# Reading a nanobody interface with a DUF2188 protein

The target is a DUF2188 domain-containing protein from Pseudomonadota, possibly just one domain of the full protein.

Target sequence: MSENLIKQNDDSGYIIAWKTKQGFETGKLDSEMTYGEAVKKCEELIGKDPEKTYWPEKINKEEGYKFP

The starting binder is a nanobody (VHH): EVQLVESGGGVVQPGGSLRLSCAASGFTFSYYAMHWVRQAPGKGPEWVSSIDGDGDTTLYADSVKGRFTISRDNSKNTLYLQMNSLRPEDTALYYCARTLQMFISGPPSLSEFDYSSQGTLVTVSS

The site on the target combines a helical face (including Y35, V39, E43 and I46), strand residues (K19 and T53 to P56), and loops containing K21 and the N-terminus. Numbering runs sequentially along each chain and follows no antibody scheme, and all mutations are in the binder. The structures and binding effects described here may be plausible, but they are computed and have not been measured.

## 1. S111T/D114Y

What does S111T/D114Y, in CDR3, do to the starting design?

Prediction: It is expected to hurt binding greatly. Binder S111 originally makes a backbone hydrogen bond to target K7, while D114 bonds to target I6 and Y35. The mutant has no reliable pose, and neither mutation can be singled out.

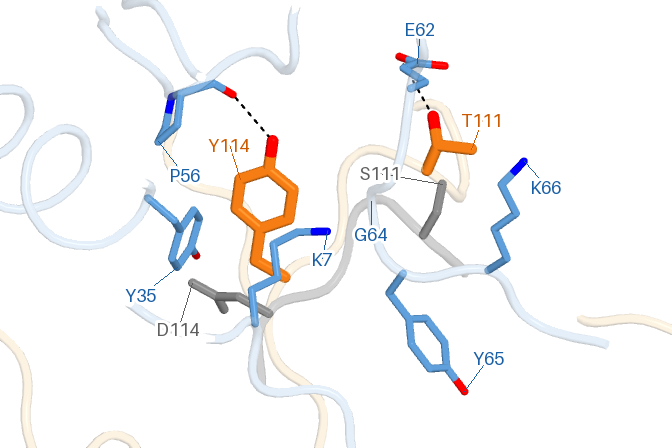
S111T/D114Y near target K7 and Y35, with old side chains gray, new ones orange and target residues blue. Only one of the repeated predictions is pictured each time, with dashes for its possible hydrogen bonds; the text follows the consensus of the predictions, so the two can differ.

## 2. D114S

How does D114S fare alone?

Prediction: It is expected to hurt badly. Aspartate rests against target K7 and Y35 and hydrogen-bonds to Y35; with serine, the binder cannot be placed confidently. Serine may lack the reach or negative charge that suits this spot.

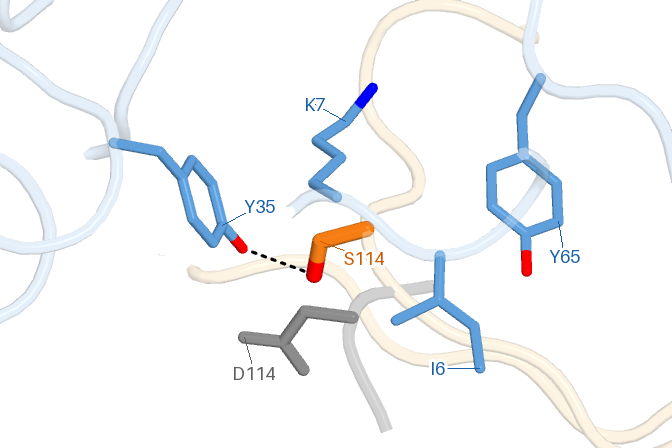
D114S with target I6, K7, Y35 and Y65.

## 3. Y31K/Y32W

What follows from Y31K/Y32W in CDR1?

Prediction: This pair is expected to hurt severely. Binder Y31 lies against target E43 and I46, and Y32 hydrogen-bonds to E43. No dependable pose remains, perhaps because lysine lacks the flat ring or tryptophan the hydroxyl.

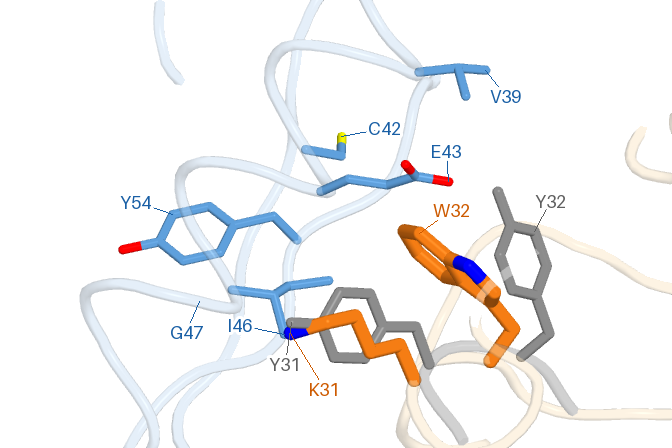
Y31K/Y32W beside target V39, E43 and I46.

## 4. F113R/D114N

Does F113R/D114N help or hurt?

Prediction: It is expected to hurt a great deal. Arginine puts a charge where binder F113 meets the hydrophobic target I6, and asparagine removes the charge beside target K7. Either could explain why the modelled complex becomes uncertain.

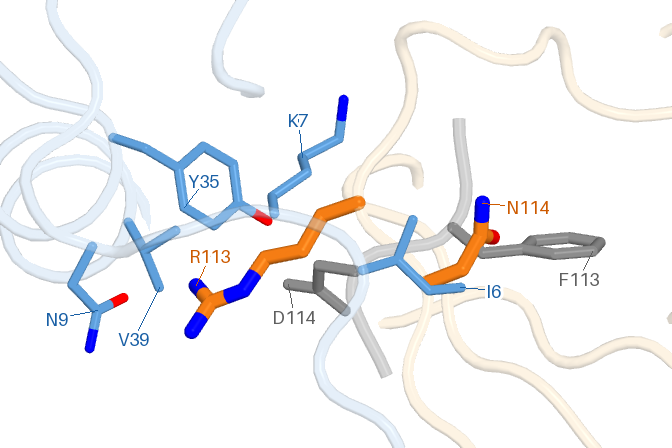
F113R/D114N laid onto the earlier design's pose, with target I6, K7 and Y35.

## 5. Y32N/D114F

What happens with Y32N/D114F, spanning CDR1 and CDR3?

Prediction: The combination is expected to hurt. It replaces the hydrogen-bond partners of target E43 and Y35 with a shorter amide and a nonpolar ring. Without a trustworthy pose, their new contacts are unknown.

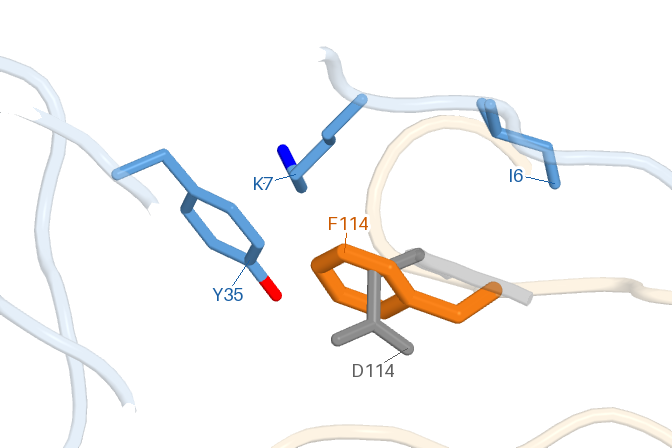
D114F overlaid on the earlier design's pose, near target I6, K7 and Y35.

## 6. Y32A/L100V

What comes of shrinking two side chains with Y32A/L100V?

Prediction: Together they are expected to hurt substantially. Alanine cannot supply the tyrosine's hydrogen bond to target E43, and valine shortens a residue nestled against target V39, C42 and P56. The pose is unresolved, and this mutant cannot separate the two effects.

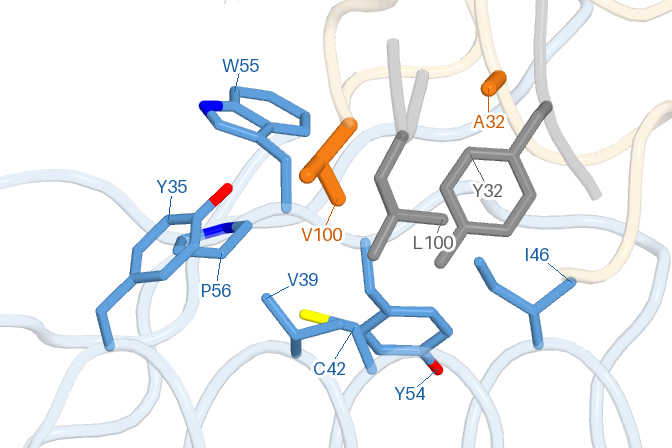
Y32A/L100V with target V39, C42, I46 and P56.

## 7. Q101K/S111H

How does CDR3 respond to Q101K/S111H?

Prediction: The pair is expected to help, and this mutant becomes the working design. Lysine keeps glutamine's contact with target W55, plausibly favoring a positive charge near an aromatic ring. Histidine trades serine's backbone bond to target K7 for contact with target G64.

Elsewhere, binder L110 replaces Y115 against target L5, and binder D114 loses its backbone bond to target I6. Neither mutation can be credited alone.

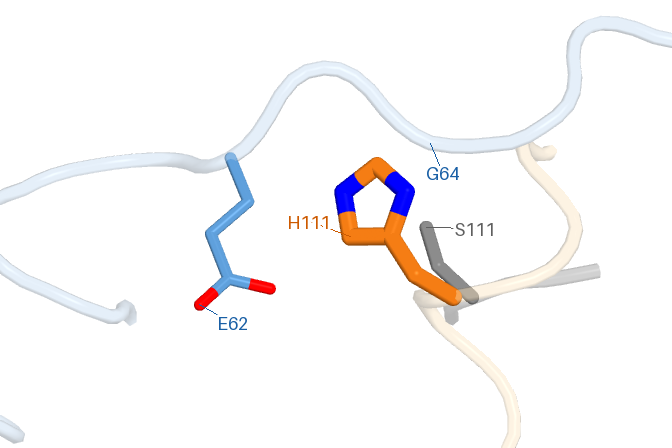
S111H beside target E62 and G64.

## 8. S105T/S109G

What does S105T/S109G do in the middle of CDR3?

Prediction: It is expected to help, so both mutations are carried forward. Before and after, binder position 105 has no stable target contact, and position 109 only grazes target Y65 and F67. The contacts do not explain the gain, though altered loop flexibility might.

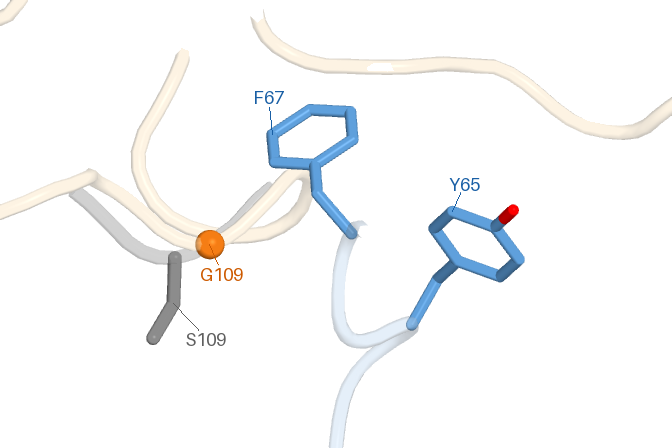
S109G near target Y65 and F67.

## 9. F113W

How does the larger ring of F113W fare?

Prediction: It is expected to hurt sharply. Phenylalanine in the working design touches target I6 and F67, whereas tryptophan meets target N4. Binder P45 and L110 also lose contact with target Y65 and F67, respectively, suggesting that the bulk disturbs nearby packing.

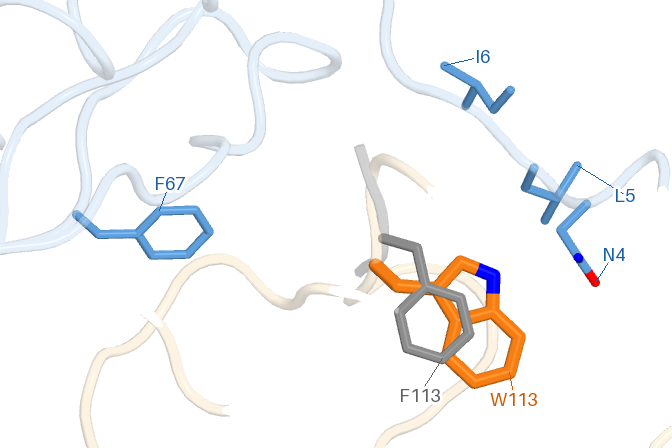
F113W among target N4, L5, I6 and F67.

## 10. L100V/D114S

What is the effect of L100V/D114S?

Prediction: This mutant is expected to hurt binding heavily. It alters the residues facing target P56 and Y35, leaving no convincing pose. D114S was damaging alone in the starting design, so it may be enough to explain the loss.

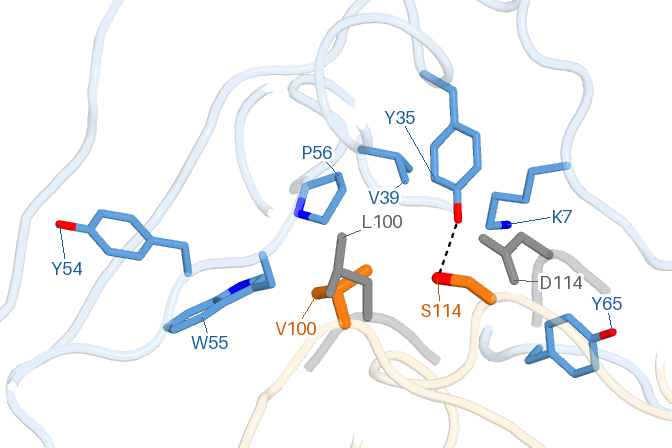
L100V/D114S with target K7, Y35, V39 and P56.

## 11. K101G/F103Y

Which way does K101G/F103Y move the working design?

Prediction: It is expected to hurt considerably. Glycine gives up lysine's contact with target W55 and merely brushes T53 and Y54. Tyrosine retains only T53 of phenylalanine's target partners K19, T53 and W55. Binder M102 gains a backbone hydrogen bond to target T53, apparently too little compensation.

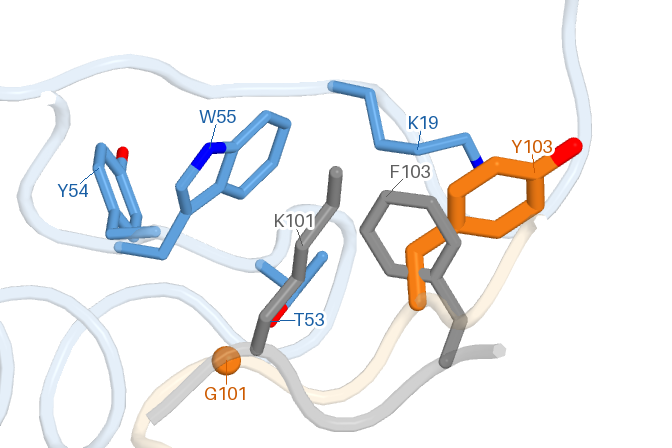
K101G/F103Y beside target K19, T53, Y54 and W55.

## 12. D114G

What if D114G removes a side chain altogether?

Prediction: The removal is expected to hurt greatly. Glycine has no carboxylate to offer target Y35 and K7, and the binder's placement becomes unreliable. Alongside D114S, this suggests that the aspartate side chain itself matters.

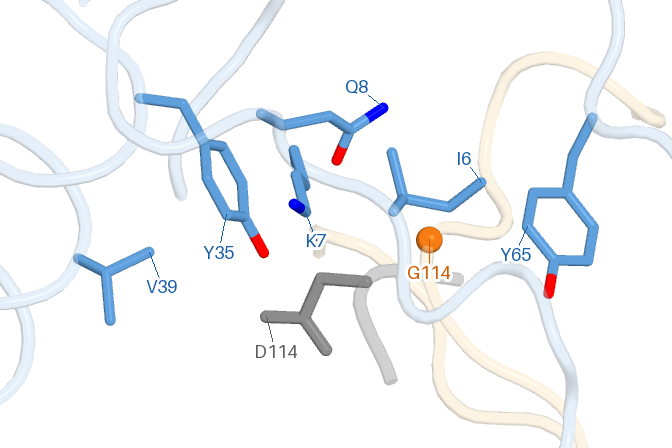
D114G near target I6, K7 and Y35.

## 13. L100W

Does L100W help or hurt?

Prediction: Tryptophan is expected to hurt severely. Leucine fits against target V39, C42 and P56, but the mutant yields no credible pose. The space between helix and strand is probably too tight for a double ring.

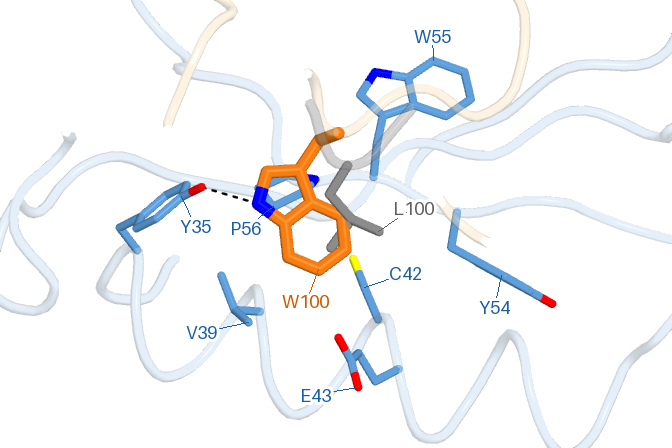
L100W with target V39, C42 and P56.

## 14. Y31I/L100K

How does Y31I/L100K compare with the working design?

Prediction: It is expected to hurt badly. Isoleucine removes the ring lying on target E43 and I46, while lysine brings a charge to the nonpolar patch around target P56. Either may contribute, but the new contacts are uncertain.

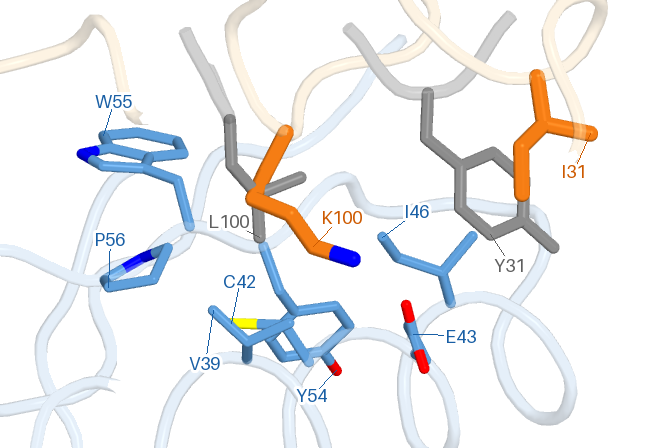
Y31I/L100K near target V39, E43, I46 and P56.

## 15. L100V

What does L100V do alone?

Prediction: Valine is expected to help, and it joins the working design. Of leucine's target partners V39, C42 and P56, it keeps only P56. However, binder T28 gains hydrogen bonding to target E43, and binder Y32 adds packing there, while framework residues V37 and P45 lose target F67 and Y65.

The smaller side chain may let CDR1 settle against the helix. The losses in mutants 6 and 10 therefore probably reflect Y32A and D114S, although mutant 6 had a different background.

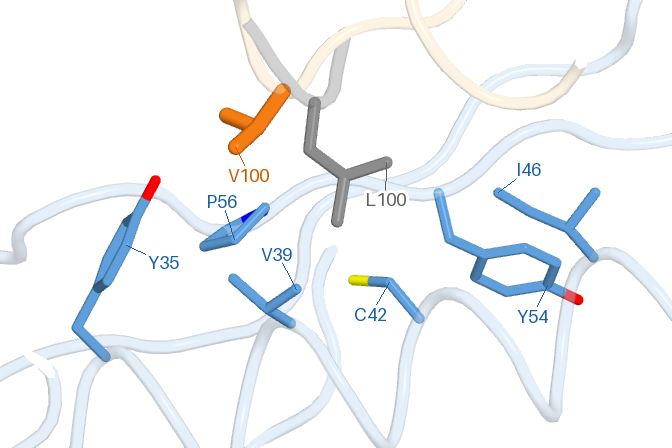
L100V among target V39, C42, Y54 and P56.

## 16. D114H/Y115N

What results from D114H/Y115N at the end of CDR3?

Prediction: These mutations are expected to hurt a great deal. Binder D114 still hydrogen-bonds to target Y35, whereas Y115 only skims target E3, N4 and N9. No reliable pose emerges; losing aspartate is the likelier cause, though it is not isolated here.

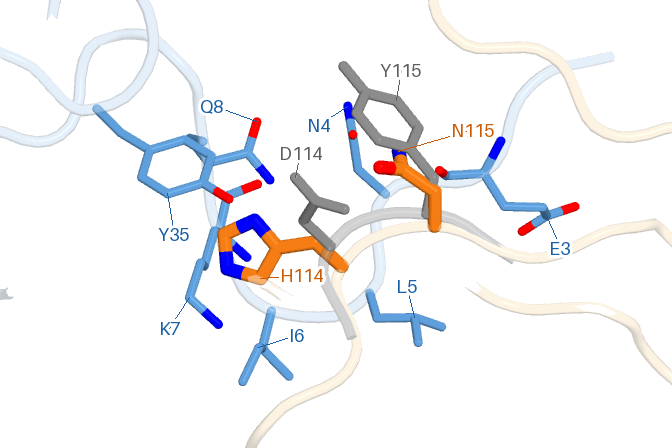
D114H/Y115N placed on the earlier design's pose, with target E3, N4, K7 and Y35.

## 17. Y31K/D114I

How does Y31K/D114I fare?

Prediction: It is expected to hurt substantially. Lysine replaces the ring against target E43 and I46, and isoleucine's side chain cannot hydrogen-bond to target Y35. The complex is too uncertain to show which matters more.

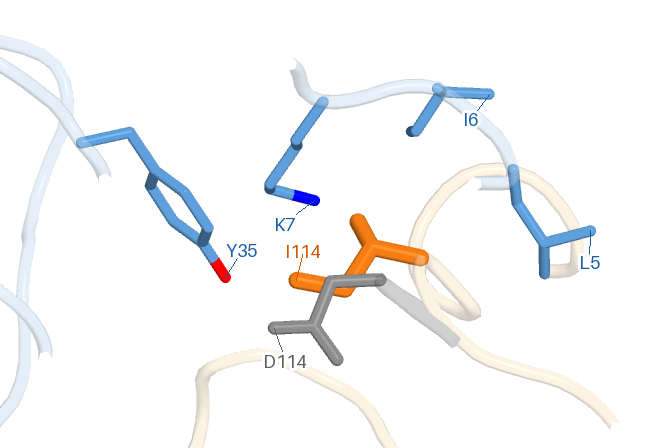
Y31K/D114I's D114I overlaid on the earlier design's pose, near target I6, K7 and Y35.

## What this target wants from a binder

The best design is mutant 15, carrying L100V/Q101K/S105T/S109G/S111H. It is predicted to bind far better than the start, with a confidently modelled interface.

Final sequence: EVQLVESGGGVVQPGGSLRLSCAASGFTFSYYAMHWVRQAPGKGPEWVSSIDGDGDTTLYADSVKGRFTISRDNSKNTLYLQMNSLRPEDTALYYCARTVKMFITGPPGLHEFDYSSQGTLVTVSS

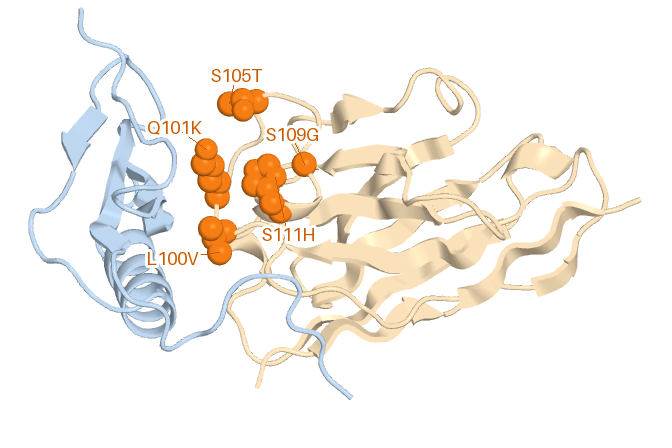
The final complex, with the target pale blue, the binder pale orange and side chains that differ from the start as orange spheres.

Along the target's helix, the predictions favor aspartate at binder position 114, hydrogen-bonded to target Y35. Tyrosines at binder positions 31 and 32 cover target E43 and I46, with binder T28 adding hydrogen bonding to E43.

Against the strands, they favor a small hydrophobic side chain at binder position 100, where valine meets target P56. Binder K101, M102 and F103 spread long or aromatic side chains over target K19, K21, T53 and W55. Near the target's N-terminus, binder H111 makes a backbone hydrogen bond to K7 in the final model, and binder Q118 touches M1. Q101K/S111H and S105T/S109G are supported only as pairs.

The predictions argue most directly against replacing binder D114 or placing tryptophan at 100 or 113. Replacing either of the tyrosines at 31 and 32, adding positive charge at 100 or 113, and making K101G/F103Y also look unfavorable, though that evidence comes only from combined mutations.